# Mutating a minibinder against LptE

Target, the LPS-assembly lipoprotein LptE of Pectobacterium atrosepticum: CGFHLRGTTQVPAQLQTLVLDSSDPYGPLTRAVREQLRLSDVKIVDDATRQDIPSLRVLSSSETRDTVSIFQDGKTAEYQMVLTLQAQVLMPGEDIYPLSVTVFRTFFDNPLAALAKDAEQDIVRQEMREQAAQQLVRKLLTINGSQEVKNRLQSTDSPTAAKRS

Starting design, an 88-residue minibinder: SYLRRLLRLAERIERDPSPKARREFIRALLEMLENYDDDDDDDDYEDDEEEREFRRFARRMLRLVRRYPEYARKFIRAMILILRYLLQ

A model of the two together, with the target as the first chain:
Amino acid sequence: CGFHLRGTTQVPAQLQTLVLDSSDPYGPLTRAVREQLRLSDVKIVDDATRQDIPSLRVLSSSETRDTVSIFQDGKTAEYQMVLTLQAQVLMPGEDIYPLSVTVFRTFFDNPLAALAKDAEQDIVRQEMREQAAQQLVRKLLTINGSQEVKNRLQSTDSPTAAKRS
Amino acid sequence: SYLRRLLRLAERIERDPSPKARREFIRALLEMLENYDDDDDDDDYEDDEEEREFRRFARRMLRLVRRYPEYARKFIRAMILILRYLLQ
């Protein structure tokens, strides 16, 4: 009997295998996306010439830090880091689907942040990359589901799938 | 106390990085984090907000280093700096 907990996610058949293409293929953001894809049971193919399977293209990301508030002496009291991730999904024979993700984190001035500024920023940046990767993959799996339903409705008068058996 | 032990272990890793030294530090760190829950209900709110922030930082970094070991060296250096500050 199949008792499945909510953590078990079925990957749409069209997304079980995809090409992962990135402008920074070994960078920490792409690594986070790759890991999230693996956790979602998506197989990644290295052959970028495959056009018979979907392609997830990580186009760019930006990580900015803005001052949000200051102390009376003008020193920064609070700042916000923003990560924006731009990606595209290319489905076989389909349009390009742009995807974007934005993640925020707020920091407050404290002595530990001053002492370990580089490490704290690295922690937060990587946490934001993980969250962005998670949100990106969730959007990917949701959009493909919508596209699969749309394809089925529009191609109901196309008996190709029914004739193959 | 536990801060001084953590500092000694972290400094040992910086001088002689070995898997055993790393495991000893991680074990000591986990022991500290287990003893100080982040519930914000007892004496922690009163006098050692910096120690609470240290525990938050340590918990976050441990989670990250498990997945991305390349941050381990930077983590150790940050821990040393923070622990020296807390122990003055």
């Amino acid at each position: 009997c199949g008792f499945h907990l909510r953590g078990t996610t079925q990957v749409p058949a069209q997304l079980q295998t995809l090409v992962l293409d990135s402008s920074d293929p070994y960078g920490p953001l792409t690594r986070a996306v790759r890991e999230q894809l693996r956790l979602s049971d998506v197989k990644i193919v290295d052959d970028a010439t495959r056009q018979d399977i979907p392609s997830l293209r990580v186009l760019s990301s930006s990580e900015t830090r803005d001052t949000v508030s200051i102390f009376q002496d003008g020193k920064t009291a609070e700042y916000q880091m923003v990560l924006t991730l731009q990606a595209q999904v290319l489905m076989p024979g389909e349009d390009i689907y742009p995807l974007s993700v934005t993640v925020f984190r707020t920091f407050f001035d404290n002595p530990l942040a001053a002492l370990a500024k580089d490490a704290e920023q690295d922690i937060v940046r990587q946490e934001m990359r993980e969250q962005a990767a998670q949100q990106l993959v969730r959007k990917l799996l949701t959009i493909n589901g919508s596209q699969e339903v749309k394809n089925r409705l529009q191609s109901t008068d196309s008996p190709t799938a029914a004739k193959r058996s | 106390s536990y801060l001084r032990r953590l500092l000694r272990l972290a400094e040992r890793i910086e001088r002689d990085p070995s898997p055993k030294a790393r495991r000893e530090f991680i074990r000591a760190l986990l022991e500290m984090l287990e003893n100080y829950d982040d519930d914000d209900d007892d004496d922690d709110y009163e006098d050692d907000e910096e120690e609470r922030e240290f525990r938050r930082f340590a918990r976050r970094m441990l989670r990250l280093v498990r997945r991305y070991p390349e941050y381990a060296r930077k983590f150790i250096r940050a821990m040393i700096l923070i622990l020296r500050y807390l122990l003055q």

The site lay along a largely helical stretch of the target, where nonpolar Leu112, Leu115, Ala116, Ala119 and Ile123 sat beside polar Gln126 and acidic Glu120, Asp122, Glu127 and Glu130. The binder faced it with helices 3 and 4 and the loop between them.

All structures and binding effects described here were computed, not measured. Each step mutated the working design, meaning the best one up to that point.

## Step 1: I13V/E53Q/R66Q

I13V/E53Q/R66Q left predicted affinity about the same and was not kept. In binder helix 3, Glu53 had rested against target Leu112, whereas the neutral glutamine only grazed Leu112 and Asn110. Binder positions 13 and 66 had no lasting target contact before or after.

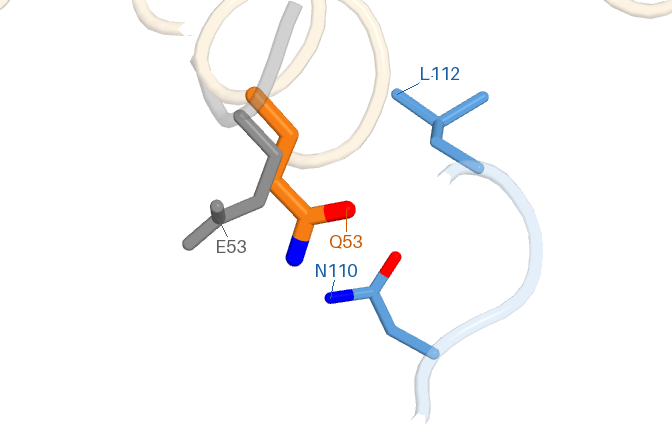
E53Q, with the old side chain in gray, the new one in orange, and target Asn110 and Leu112 in blue. Dashes in these pictures mark polar contacts in a single prediction; the text follows the consensus of the predictions, so the two can differ.

## Step 2: L30E/E51Y/E53M

L30E/E51Y/E53M was predicted to be harmless but no improvement, so the starting design stayed. Binder Met53 kept the contact with target Leu112 and added Asn110, while positions 30 and 51 made no steady contact. Together with step 1, this suggested that position 53 did not need its negative charge.

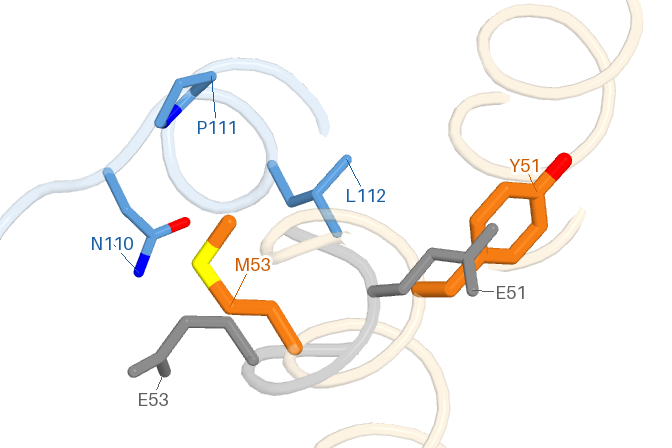
E53M and E51Y with target Asn110, Pro111 and Leu112.

## Step 3: F57I/K74H

F57I/K74H was predicted to weaken binding greatly and was dropped. Binder Phe57 had lain against target Glu120, and Lys74 in helix 4 had touched target Ala119 and formed a salt bridge with Asp122. The mutant could not be placed with confidence. Histidine is shorter than lysine and mostly uncharged, so it may have lost that bridge, though neither mutation was tested alone.

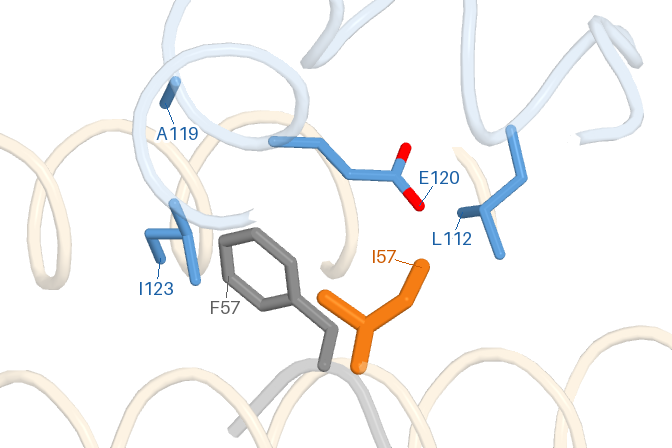
F57I with target Leu112, Ala119, Glu120 and Ile123.

## Step 4: E50I/Y71Q/Y85M

With E50I/Y71Q/Y85M, predicted affinity decreased sharply, and the set was discarded. In the binder loop, Tyr71 had contacted target Asp122 and hydrogen-bonded to Gln126. Binder Tyr85 had covered target Pro111, Leu112 and Leu115, while Glu50 had only skimmed that patch. Removing two aromatic rings plausibly cost packing, but the new arrangement was too uncertain to tell.

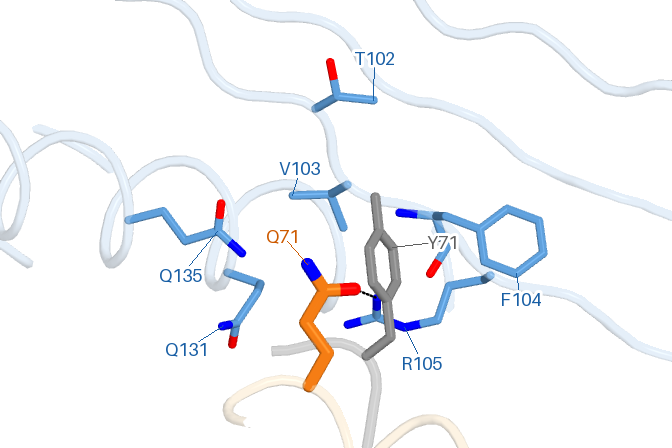
Y71Q, with the old binder overlaid on the new pose, near target Phe104, Arg105, Gln131 and Gln135.

## Step 5: F54I/Y68L/K74Y

By the model, F54I/Y68L/K74Y made the design far less likely to bind, and it was set aside. Binder Phe54 had brushed target Leu112, and binder Tyr68 had leaned on target Gln126 and Glu130. No reliable complex emerged. Tyrosine at binder position 74 cannot form a salt bridge with target Asp122, which offered one possible cause.

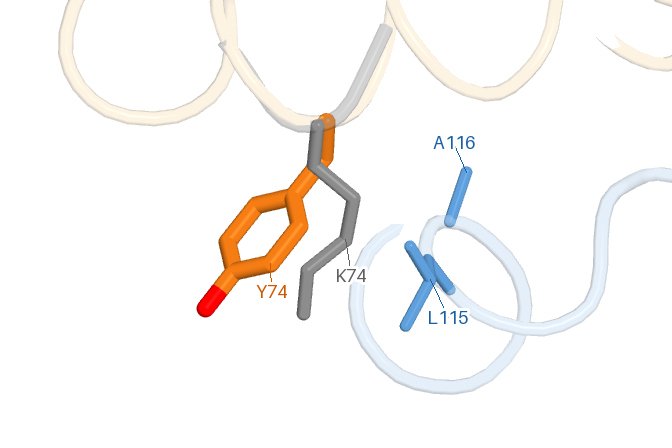
K74Y, with the binders overlaid, beside target Leu115 and Ala116.

## Step 6: R22Y/E24R/R66Q

R22Y/E24R/R66Q was predicted to strengthen binding and gave the new working design. None of these positions, in binder helices 2 and 3, held a target contact before or after. Elsewhere, binder Met61 reached target Ala119 and binder Tyr68 reached target Ile123, while Phe57 left target Glu120. Any benefit was presumably indirect, and the contacts did not reveal which mutation produced it.

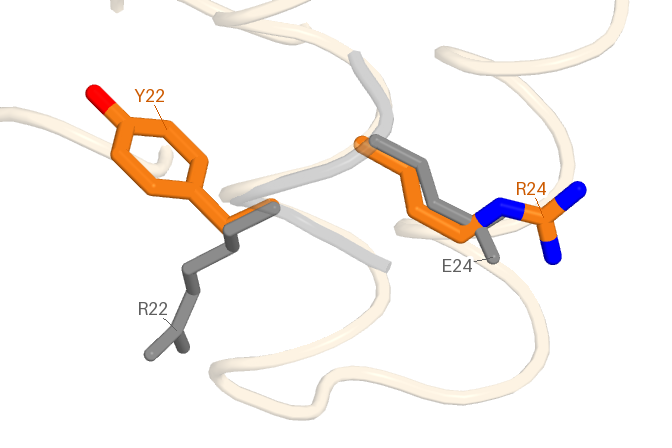
R22Y and E24R, with the binders overlaid and no target residue close enough to draw.

## Step 7: Y22W/D47E/D48S

Predicted affinity hardly moved with Y22W/D47E/D48S, which was not adopted. Neither binder position 22 nor loop positions 47 and 48 engaged the target in either version. The pose shifted, and binder Phe57 and Arg60 met target Ile123, while contacts with target Asn110, Ala116 and Ala119 were lost. Gains and losses may have cancelled.

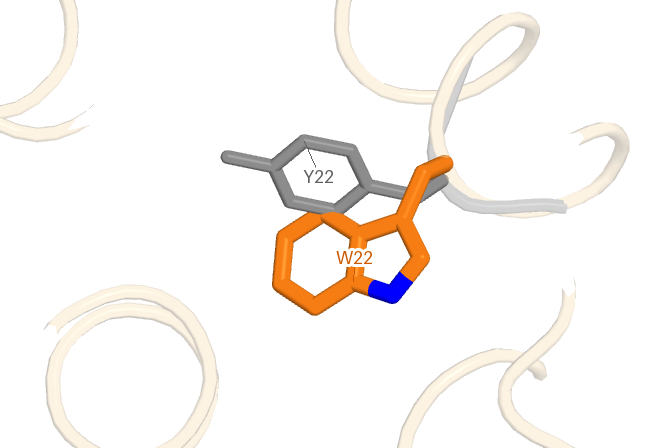
Y22W, with the binders overlaid and no target residue nearby.

## Step 8: F57Y/Y85R

F57Y/Y85R was predicted to be helpful and was carried forward. Binder Phe57 had sat against target Ala116, whereas tyrosine only grazed Ala116, Ala119 and Glu120. Binder Tyr85 had covered target Leu112 and Leu115, but arginine found no steady partner. Binder Ile82 gained contact with target Ala116. These mostly lighter contacts explained the result poorly, although added positive charge may have suited the acidic site.

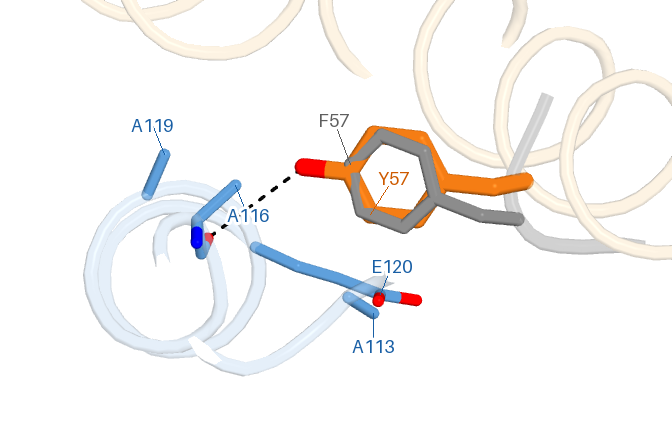
F57Y with target Ala113, Ala116, Ala119 and Glu120.

## Step 9: K20R/E31R/L81E

Predicted affinity decreased with K20R/E31R/L81E, so the step 8 design stayed. In binder helix 4, Leu81 had nestled against target Leu115, which glutamate scarcely reached. Binder positions 20 and 31 remained off the interface. Putting a charge into a leucine pairing was the likeliest cause.

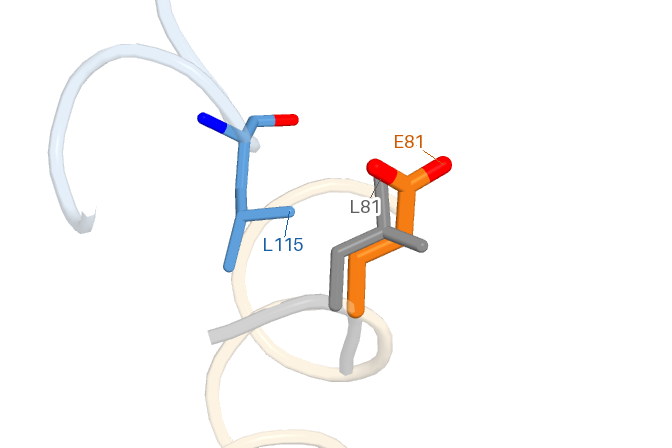
L81E with target Leu115.

## Step 10: R60N/L64H/Y71F

R60N/L64H/Y71F was predicted to be very harmful and was rejected. Binder Arg60 had formed a salt bridge with target Glu120, Leu64 had met target Ile123, and Tyr71 had spanned target Asp122, Ile123 and Gln126. The mutant had no dependable placement. It lost a charge, an aliphatic side chain and a hydroxyl together, and any of them could have mattered.

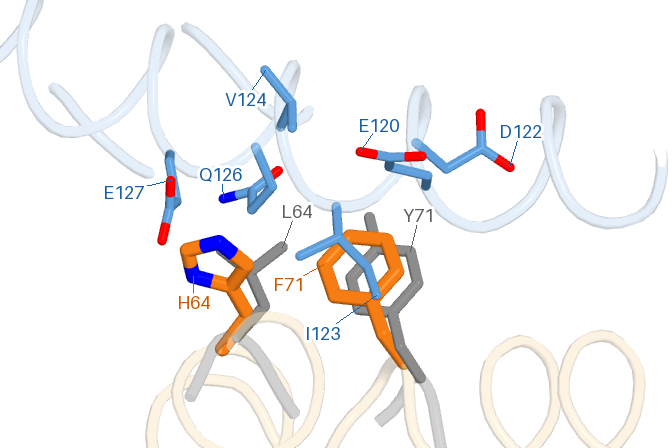
Y71F and L64H with target Glu120, Asp122, Ile123, Val124, Gln126 and Glu127.

## Step 11: Y68G/Y71L/A78M

The model rated Y68G/Y71L/A78M much less likely to bind, and the working design stood. Binder Tyr68 had touched target Ile123, Gln126 and Glu127 and hydrogen-bonded to Glu130, while Ala78 in binder helix 4 had fitted against target Ala116. New contacts could not be trusted. Losing both loop tyrosines probably removed a broad contact surface, and methionine may have crowded the alanine pairing.

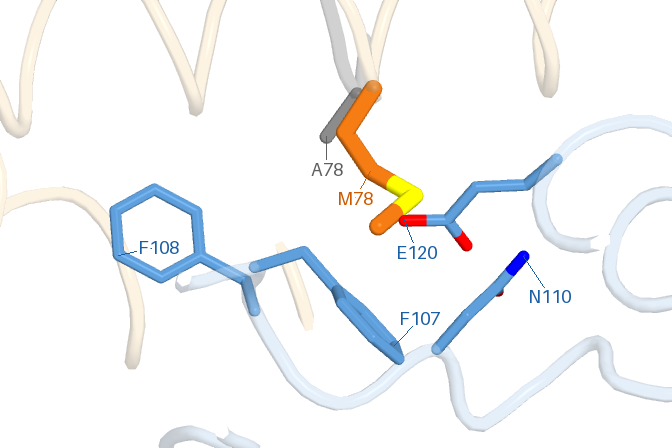
A78M, with the binders overlaid, near target Phe107, Phe108, Asn110 and Glu120.

## Step 12: M61R/Y71Q/A78M

M61R/Y71Q/A78M brought a large decrease in predicted affinity and was not retained. Binder Met61 had lain across target Ala119, Glu120 and Ile123. The model did not settle on a convincing complex. Arginine may have fitted that partly nonpolar spot badly despite the nearby acids, but the set also removed the binder's Tyr71 ring and enlarged Ala78.

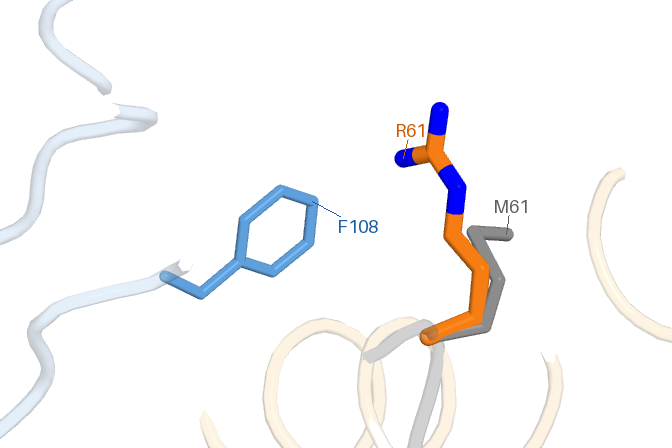
M61R, with the binders overlaid, beside target Phe108.

## Step 13: R24E/A78N

R24E/A78N was predicted to weaken binding severely and was dropped. Binder Ala78 had touched target Ala116, Arg24 had no steady partner, and the mutant's position was uncertain. Because R24E merely restored the starting residue, the likelier cause was the larger, polar asparagine in a tight nonpolar space.

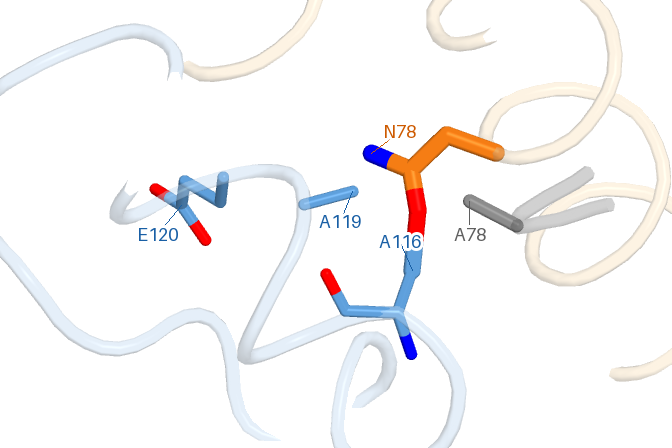
A78N with target Ala116, Ala119 and Glu120.

## Step 14: M61N/L64E/K74N

After M61N/L64E/K74N, binding was far less likely by the model, and the set was discarded. Binder Met61 and Leu64 had both pressed on target Ile123, and Lys74 had paired with target Asp122. No trustworthy pose was found. The polar replacements probably sacrificed both hydrophobic packing and the salt bridge, while adding an acid opposite an acidic surface.

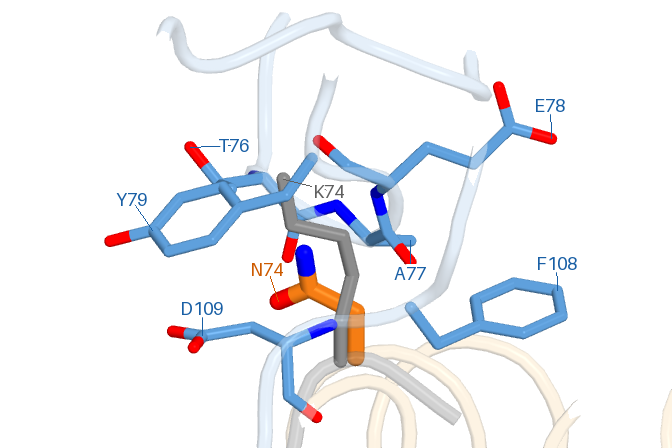
K74N, with the binders overlaid, near target Glu78, Tyr79, Phe108 and Asp109.

## Step 15: D16R/E31R/D40E

Predicted affinity increased slightly with D16R/E31R/D40E, which joined the working design. These binder positions, two in loops and one in helix 2, had no stable target contact before or after. Replacing two acids with arginines may have improved long-range electrostatics, but the contacts offered no explanation.

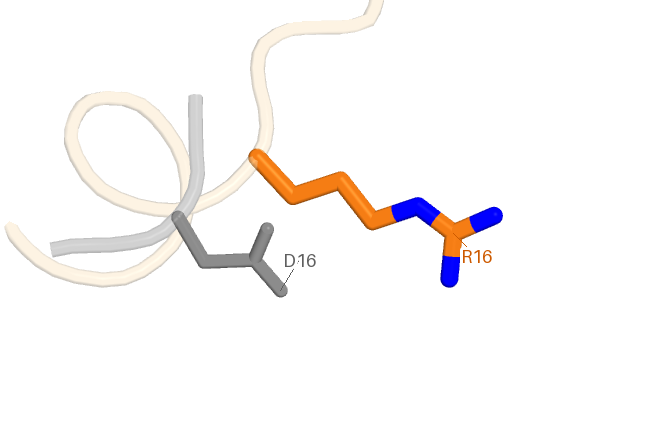
D16R, with no target residue within drawing distance.

## Step 16: E70H/Y71V/I82W

E70H/Y71V/I82W was predicted to be strongly harmful and was not kept. Binder Glu70 had no steady contact by then, Tyr71 had rested on target Ile123 and Gln126, and Ile82 on target Leu112 and Ala116. The new interface could not be defined reliably. Valine may have been too short to replace the ring, or tryptophan too bulky for the isoleucine's place.

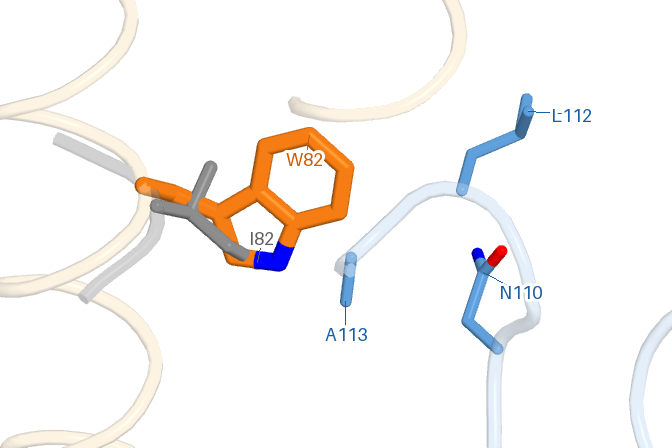
I82W, with the binders overlaid, near target Asn110, Leu112 and Ala113.

## The final design

The best design overall came from step 15: SYLRRLLRLAERIERRPSPKAYRRFIRALLRMLENYDDDEDDDDYEDDEEEREFRRYARRMLRLVQRYPEYARKFIRAMILILRRLLQ

It carried D16R/R22Y/E24R/E31R/D40E/F57Y/R66Q/Y85R. By the model it was far more likely to bind than the start, with moderate confidence in the interface.

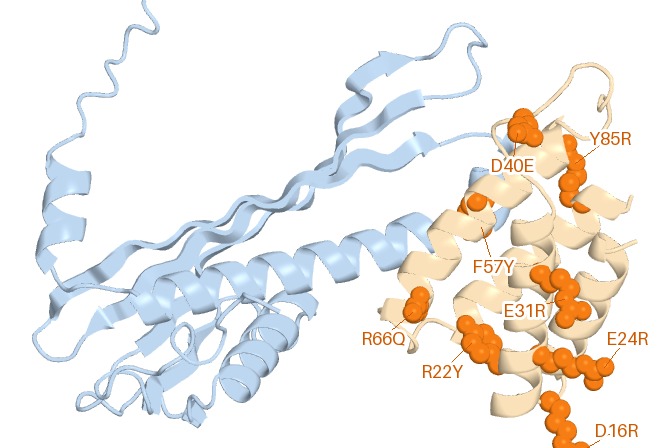
The final complex, with the target in pale blue, the binder in pale orange and side chains that differ from the start as orange spheres.

## What this target wants from a binder

The predictions favored a nonpolar center, with binder Met61 and Leu64 on target Ile123, a small Ala78 against target Ala116, and Ile82 on target Leu112 and Ala116. Beside it, the binder's aromatic Tyr68 and Tyr71 covered target Ile123 and its polar neighbors, and Tyr68 hydrogen-bonded to target Glu130. Basic binder residues met the target's acids: Arg60 paired with Glu120, Arg63 and Arg67 with Glu127, and Lys74 with Asp122. Binder position 53 tolerated glutamine or methionine, and Tyr57 with Arg85 was favored as a pair.

The predictions disfavored sets that replaced binder Tyr68, Tyr71 or Lys74, enlarged Ala78 or Ile82, or put polar or charged residues at 61, 64 or 81. Every step combined mutations, so these preferences for single positions remain inferences.